# Editing a minibinder against Eisenbergiella aspartate dehydrogenase

The target was Eisenbergiella aspartate dehydrogenase, possibly a single domain: MKLFRRKNEQEDHAWDGQQPAMKSSICTGETVAGFLDAGGKFQEIMLIAGEEDLAFFCRKYGLKKEEIKHIF

The starting binder was: PSEFEKKKIQLKKEFKELRKSFKELYKKEPEMAEAFLLFDFYYLNLKKVESEEQIEEFREFLIEELEEADEYDAIVIRDLIKAVERVLN

A model of the two together, with the target as the first chain:
Amino acid sequence: MKLFRRKNEQEDHAWDGQQPAMKSSICTGETVAGFLDAGGKFQEIMLIAGEEDLAFFCRKYGLKKEEIKHIF
Amino acid sequence: PSEFEKKKIQLKKEFKELRKSFKELYKKEPEMAEAFLLFDFYYLNLKKVESEEQIEEFREFLIEELEEADEYDAIVIRDLIKAVERVLN
């Protein structure tokens, strides 16, 4: 059973039409940005430790901050 | 906390400290922006670890990743391997 995802197996995935989202953990204080996939599962992309990270995420994926859904 | 939990907490801390240091390099060399995402890619894999045996498996995984890495990725992966090895020793 494969626990870890290999970088070279990561598809060149277009996130077109998928809902951008952020999920925060009360237990760890960590916030992760990513996308909800077609099945509604949150696919994690990067950590958001501050405004610079959020700006980078938005720039890389062509997003506005207002489009990002906050989930818990 | 168990010895495993202590090791995982320390490893997560070390990855985040490396990420912070690498963010400063990103500001100087924008070409390193993709390497910045690489820390988070491996950090998110690290979160799947649930035993001390799986920390060793994670080390082996990173070594396999290094074999296929380009020059910029290799810089990141080598630092991550060092962090895992410090936690295991």
């Amino acid at each position: 059973m494969k626990l870890f995802r290999r970088k070279n197996e990561q598809e060149d995935h277009a996130w077109d039409g998928q809902q951008p989202a952020m999920k925060s953990s009360i237990c760890t204080g960590e916030t992760v940005a990513g996308f909800l996939d077609a099945g509604g599962k949150f696919q994690e992309i990067m950590l958001i430790a501050g405004e610079e990270d959020l700006a980078f995420f938005c720039r890389k994926y062509g997003l506005k901050k207002e489009e990002i859904k906050h989930i818990f | 906390p168990s010895e495993f939990e202590k090791k995982k907490i320390q490893l997560k801390k070390e990855f985040k400290e490396l990420r912070k240091s690498f963010k400063e390099l990103y500001k100087k060399e924008p070409e390193m922006a993709e390497a910045f995402l690489l820390f988070d890619f491996y950090y998110l894999n690290l979160k799947k670890v649930e035993s001390e045996e799986q920390i060793e498996e994670f080390r082996e995984f990173l070594i396999e990743e290094l074999e296929e890495a380009d020059e910029y990725d290799a810089i990141v992966i080598r630092d991550l391997i060092k962090a895992v090895e410090r936690v295991l020793n």

Every structure and binding effect here was computed, not measured.

## p.Arg19Tyr, p.Leu37Ile and p.Leu44His

In the binder's first helix, Arg19 paired with target Asp53 and hydrogen-bonded to the target's Leu47 backbone. In its second, Leu37 rested against target Met46, Phe56 and Lys60, and Leu44 against target Glu44.

Replacing all three was predicted to impair binding severely. No reliable complex emerged, leaving the cause unresolved.

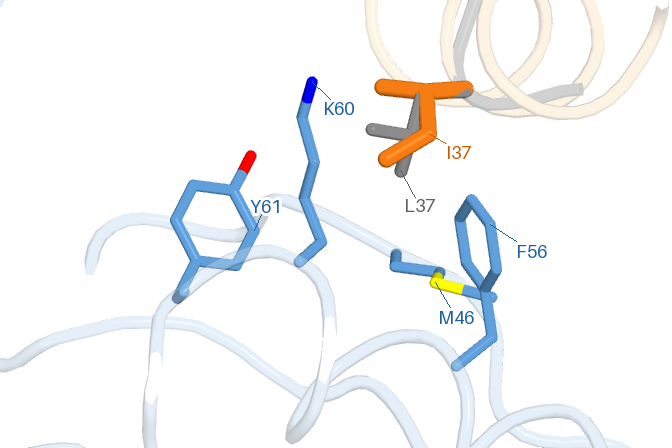
Here is p.Leu37Ile (old side chain gray, new orange), with target Met46, Phe56 and Lys60 in blue. Throughout, dashed lines are the polar contacts of just the one model drawn; the text follows the consensus of the predictions, so the two can differ.

## p.Lys16Asn, p.Lys23Tyr and p.Phe36His

Binder Lys16 and Lys23 formed salt bridges with target Glu30 and Asp53, respectively, while binder Phe36 met target Phe56.

Predicted affinity was lower than for the starting design. Both bridges and the aromatic contact vanished, and Tyr23 only grazed target Glu52, probably too little compensation.

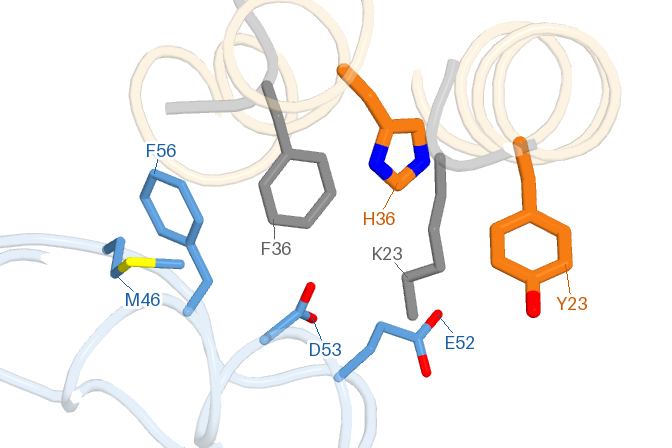
The edits p.Phe36His and p.Lys23Tyr appear with target Glu52, Asp53 and Phe56.

## p.Tyr43Ile, p.Glu57Asp and p.Glu68Asp

Binder Tyr43 lay against target Leu47 and hydrogen-bonded to target Glu30. In the third helix, Glu57 brushed target Phe4, and Glu68 engaged target Arg6 and Asn8.

The modelled interface deteriorated. Isoleucine kept the Leu47 contact but had no hydroxyl for Glu30, and the shorter Asp68 held only Arg6. The missing hydrogen bonds may have mattered.

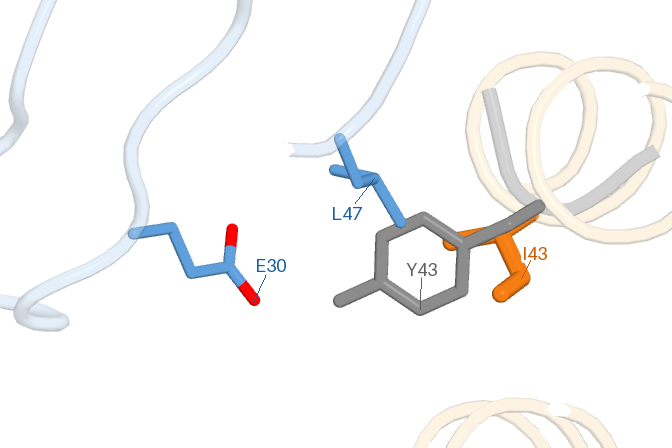
Target Glu30 and Leu47 are drawn beside p.Tyr43Ile.

## p.Arg19His, p.Asp40Asn and p.Phe41Gln

Binder Arg19 and Asp40 both hydrogen-bonded to the backbone of target Leu47, in a strand. Binder Phe41 lay across target Arg5, Arg6, Lys7 and Gln10.

These edits were predicted to be tolerated, but were not kept. His19 touched Leu47 without arginine's polar bonds, Asn40 preserved its backbone bond, and Gln41 bonded to the backbone of target Glu44 and Ile45. Gains perhaps balanced losses.

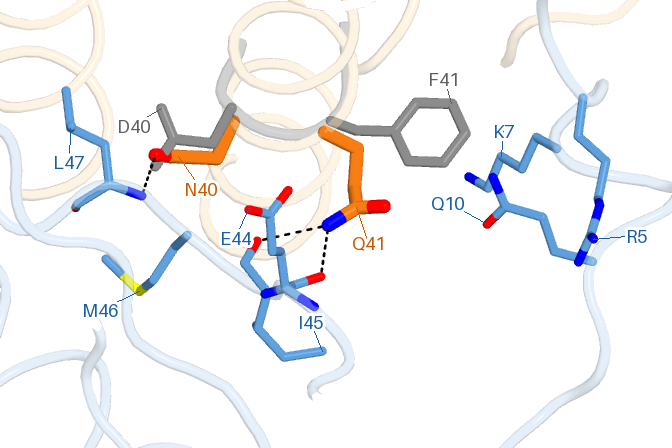
The edits p.Phe41Gln and p.Asp40Asn appear with target Glu44, Ile45 and Leu47.

## p.Arg19Leu, p.Phe41Tyr and p.Gln54Met

This candidate removed the arginine facing target Asp53, added a hydroxyl to the ring beside target Arg5, and replaced a third-helix glutamine touching target Leu3.

It was expected to be a much weaker binder. Its placement was too uncertain to suggest which edit was responsible.

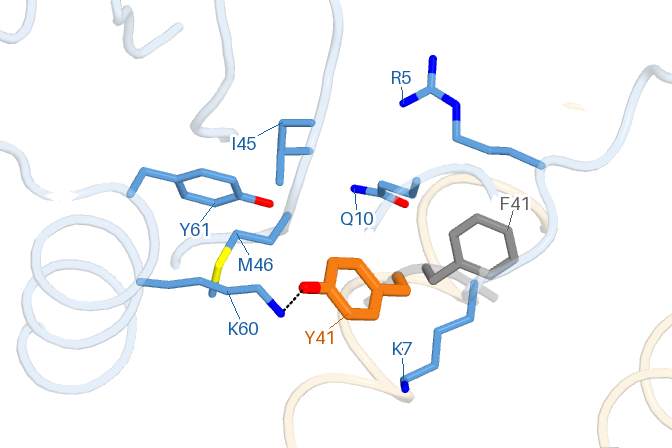
Target Arg5, Lys7 and Gln10 accompany p.Phe41Tyr.

## p.Arg19Lys, p.Glu34Thr and p.Asp40Ala

Binder Glu34 paired with target Lys60, while binder Arg19 and Asp40 held the target's Leu47 backbone.

Predicted affinity was far lower, with no dependable binding geometry. Alanine's side chain cannot hydrogen-bond, which might have contributed.

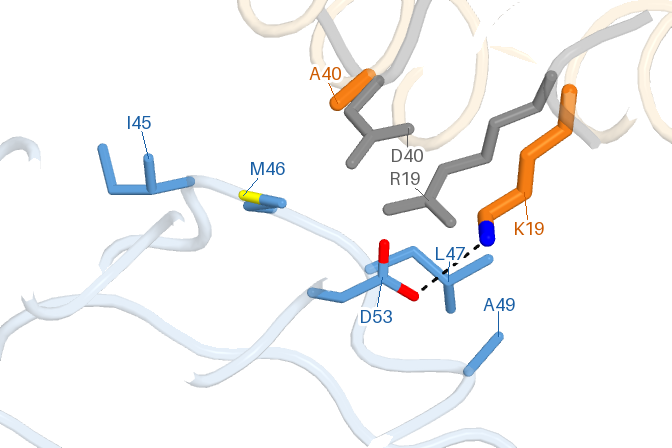
The edits p.Arg19Lys and p.Asp40Ala appear with target Leu47 and Asp53.

## p.Asp40Tyr, p.Lys47Asn and p.Glu57Arg

Binder Asp40 sat against target Met46 and Leu47, Lys47 paired with target Glu44, and Glu57 skimmed target Phe4.

The combination was predicted to be damaging. Tyr40 hydrogen-bonded to target Asp53 instead of the strand backbone, and binder positions 16, 23 and 47 lost salt bridges. The bulky ring possibly disturbed its neighbours.

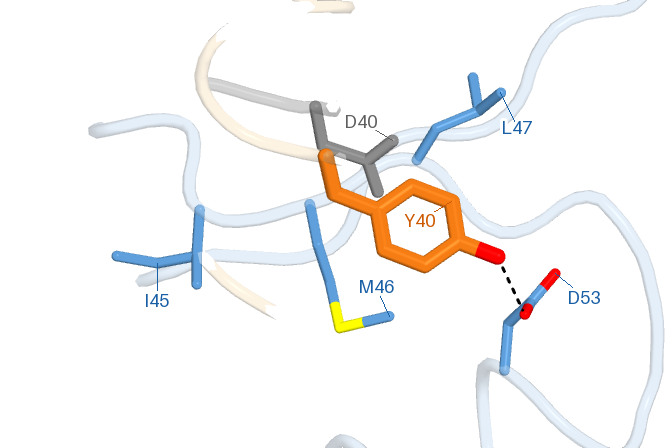
Target Met46, Leu47 and Asp53 are shown around p.Asp40Tyr.

## p.Lys6Ile, p.Asp40Asn and p.Phe41Leu

Binder Lys6 had no lasting target contact. Asp40 held the target's Leu47 backbone, and Phe41 covered target Arg5 through Lys7, plus Gln10.

Together, the edits were predicted to improve binding, and this candidate replaced the start as the running best. Asn40 retained the backbone bond, and Leu41 fitted against Arg5 and Gln10. A neutral amide near target Asp53 and a smaller hydrophobic neighbour may have suited this surface, though neither was tested alone.

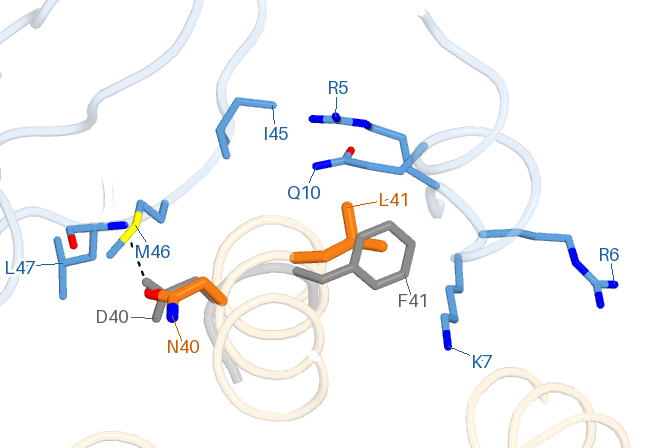
The edits p.Phe41Leu and p.Asp40Asn appear with target Arg5, Gln10 and Leu47.

## p.Lys16Leu

In the first helix, Lys16 formed a salt bridge with target Glu30.

With leucine, predicted affinity was higher, and the edit was carried forward. Leu16 only brushed target Leu47, but binder Tyr43 regained packing there that the preceding edits had cost. Nonpolar surroundings for Leu47 apparently outweighed the bridge.

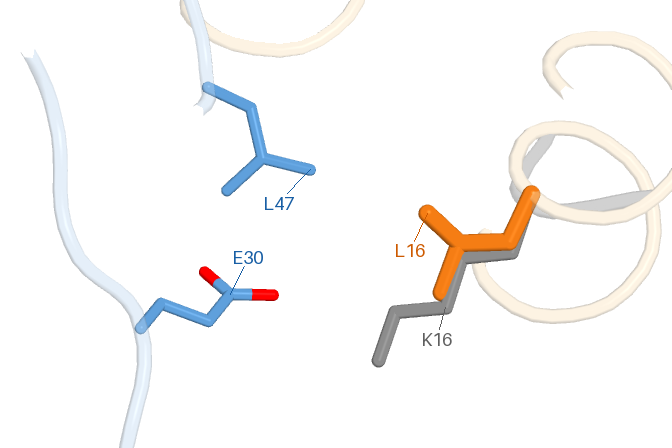
Target Glu30 and Leu47 accompany p.Lys16Leu.

## p.Pro1Met, p.Glu34Asp and p.Leu80Ala

Neither the binder's terminal Pro1 nor its fourth-helix Leu80 consistently touched the target; Glu34 paired with target Lys60.

The modelled interface improved, and all three edits entered the running best. Asp34 kept the same bridge, so the contacts did not explain the gain.

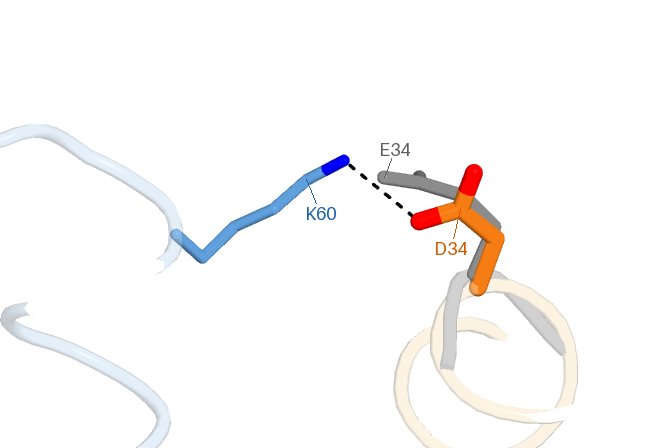
Target Lys60 is drawn beside p.Glu34Asp.

## p.Lys23Arg

Binder Lys23 paired with Asp53 on a target helix.

Predicted affinity was essentially unchanged, so lysine stayed. Arginine reached both target Glu52 and Asp53, suggesting that an extra salt bridge added little here.

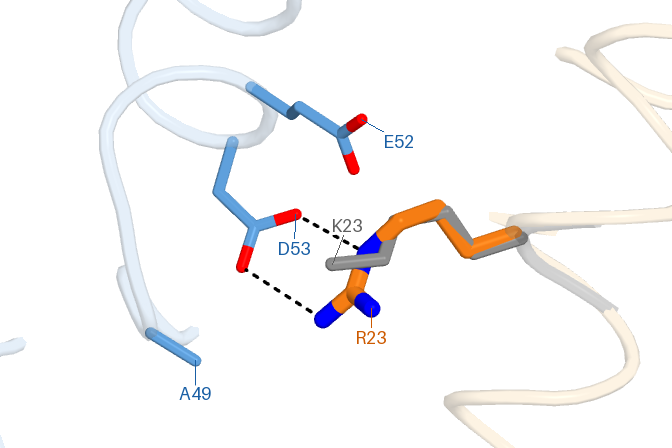
The edit p.Lys23Arg appears with target Glu52 and Asp53.

## p.Tyr43Ala, p.Asn45Asp and p.Lys48Glu

Along the second helix, Tyr43 engaged target Glu30 and Leu47, Asn45 met target Phe4 and Arg5, and Lys48 held target Leu3.

This set was predicted to be severely damaging. Ala43 lost contact, and Glu48 scarcely reached Leu3. Those losses probably outweighed a new salt bridge from Asp45 to Arg5.

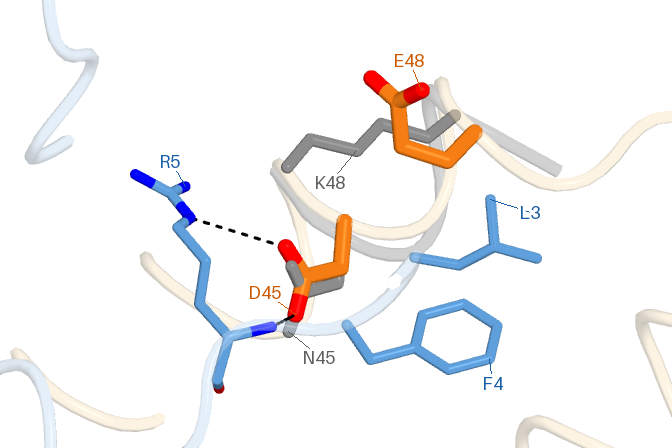
Target Leu3, Phe4 and Arg5 accompany p.Asn45Asp and p.Lys48Glu.

## p.Arg19His, p.Leu38Gln and p.Leu41Gly

Binder Arg19 linked target Leu47 and Asp53, Leu38 touched target Lys7, and Leu41 met target Arg5 and Gln10.

The candidate was expected to be a weaker binder. His19 kept only its Leu47 packing, Gln38 still touched Lys7, and Gly41 gave up both partners. Because histidine had been tolerated in another combination, suspicion fell on glycine, which also tends to destabilize helices.

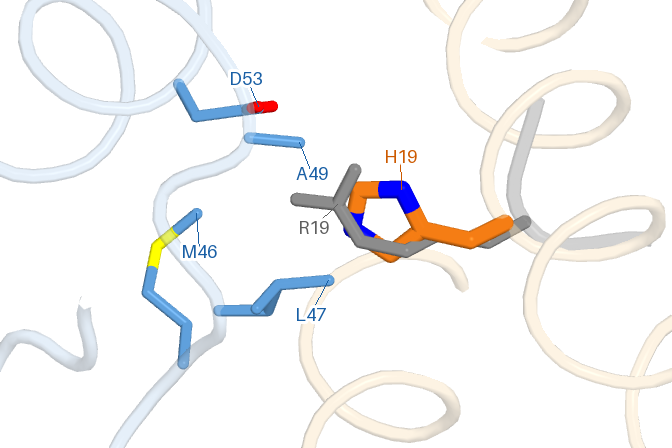
The edit p.Arg19His appears with target Leu47 and Asp53.

## p.Glu68Ala

In the running best, third-helix Glu68 only grazed target Asn8.

Alanine was predicted to be tolerated, but was not adopted. It made no steady contact, suggesting that the glutamate had contributed little.

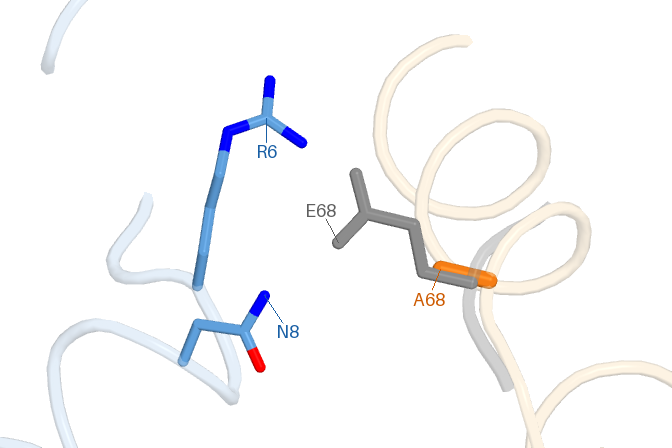
Target Arg6 and Asn8 are shown beside p.Glu68Ala.

## p.Leu38Lys, p.Leu44Tyr and p.Asp70Thr

Binder Leu38 rested on target Lys7, which the binder's loop residue Asp70 skimmed. Leu44 nestled among target Val32, Glu44, Ile45 and Met46.

The modelled interface deteriorated sharply. Lys38 put positive charge beside Lys7, Thr70 lost contact, and Tyr44 traded Ile45 for target Leu47, which binder Tyr43 released. Repulsion and crowding were both plausible causes.

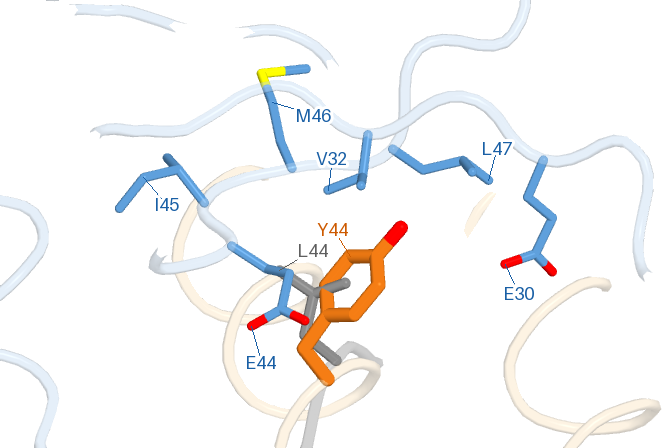
The edit p.Leu44Tyr appears with target Val32 and Glu44 through Leu47.

## p.Tyr26Asp, p.Leu44Ser and p.Asn45Ser

First-helix Tyr26 leaned on target Phe56, binder Leu44 covered the target's strands, and Asn45 hydrogen-bonded to the target's Arg5 backbone.

Shrinking all three was predicted to impair binding. Asp26 hardly reached Phe56, Ser44 contacted only target Glu44, and several bonds to the target backbone disappeared. Reduced packing probably loosened the fit.

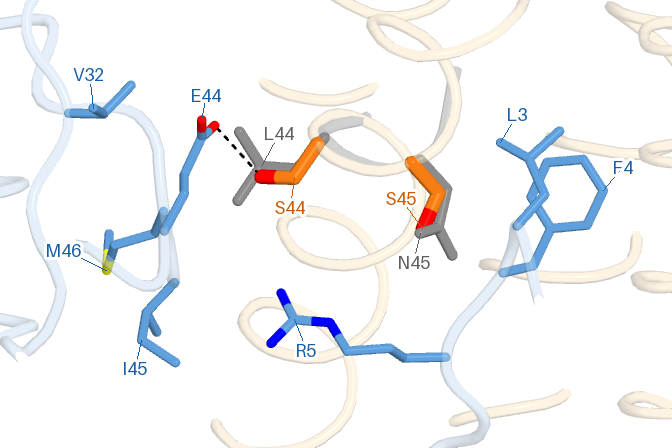
Target Phe4, Arg5, Val32 and Glu44 accompany p.Leu44Ser and p.Asn45Ser.

## p.Asp34Glu, p.Leu41Glu and p.Leu44Arg

Binder Asp34 paired with target Lys60, Leu41 lay against target Arg5 and Gln10, and Leu44 covered the patch around target Val32.

Predicted affinity was much lower. Glu34 kept the bridge, but Glu41 merely hydrogen-bonded to Gln10, and Arg44 touched only target Glu44. Charged side chains seemed poor substitutes for the leucines' packing.

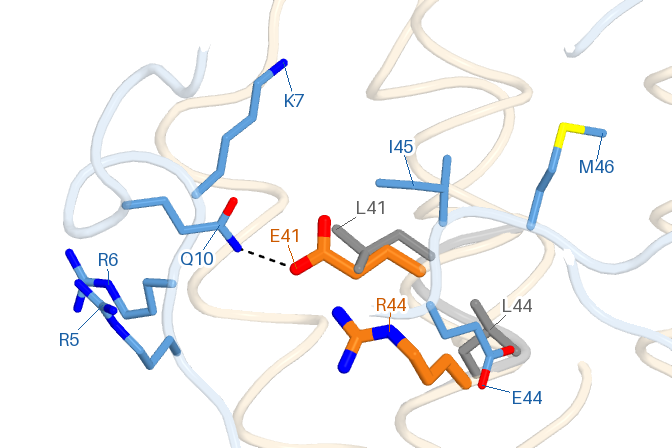
The edits p.Leu41Glu and p.Leu44Arg appear with target Arg5, Gln10 and Glu44.

## p.Phe36Leu

Second-helix Phe36 rested against target Phe56.

The modelled interface held steady, and phenylalanine was retained. Leucine made the same contact, suggesting that an aromatic ring was unnecessary.

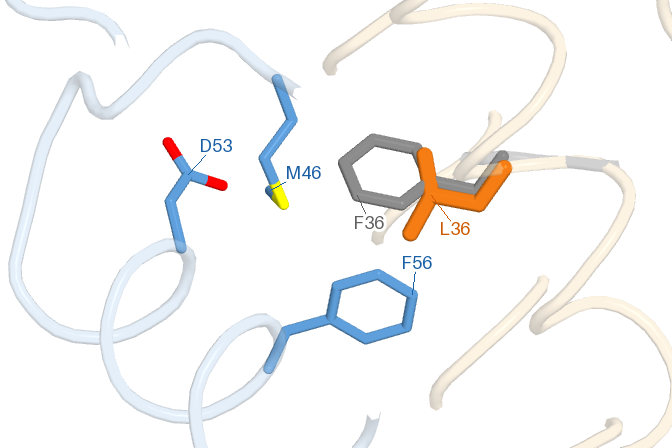
Target Met46, Asp53 and Phe56 are drawn around p.Phe36Leu.

## What the predictions favored

The overall best carried p.Pro1Met, p.Lys6Ile, p.Lys16Leu, p.Glu34Asp, p.Asp40Asn, p.Phe41Leu and p.Leu80Ala. Its interface was confidently modelled, and its predicted affinity was far higher than the starting design's.

Its sequence was: MSEFEIKKIQLKKEFLELRKSFKELYKKEPEMADAFLLFNLYYLNLKKVESEEQIEEFREFLIEELEEADEYDAIVIRDAIKAVERVLN

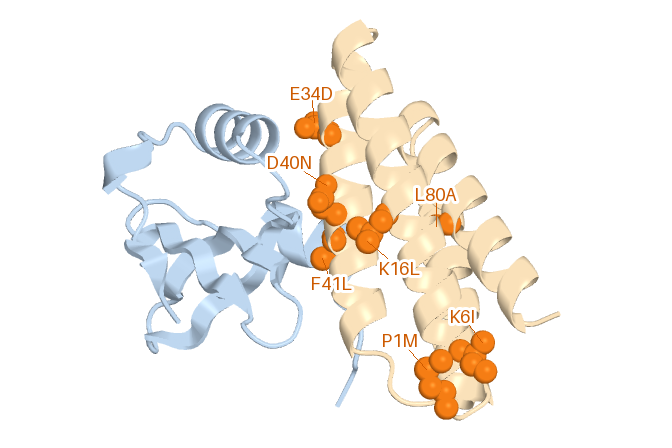
The final complex shows the target in pale blue, the binder in pale orange and the changed side chains as orange spheres.

The predictions favored a second helix fitted closely to the target's strands, with binder Asn40 bonding to the target's Leu47 backbone, Tyr43 reaching target Glu30, and Leu44 covering target Val32 and Met46. Leucine also suited binder positions 41 and 16, the latter being the only gain traced to a single edit.

Around that centre, the preferred model placed hydrophobic binder residues 26, 36 and 37 against target Phe56, and 49, 58 and 61, never varied, against target Phe4. Basic binder residues 19, 23 and 27 faced target Glu52 and Asp53, while acidic 34, 65 and 73 met target Lys60, Arg6 and Lys7, respectively.

Although the evidence came from combined edits, the predictions disfavored replacing binder Tyr43 or Leu44, alanine or tyrosine at position 40, glycine, glutamate or tyrosine at 41, and positive charge at 38. Overall, they favored preserving snug packing and hydrogen bonds to the target backbone over adding salt bridges.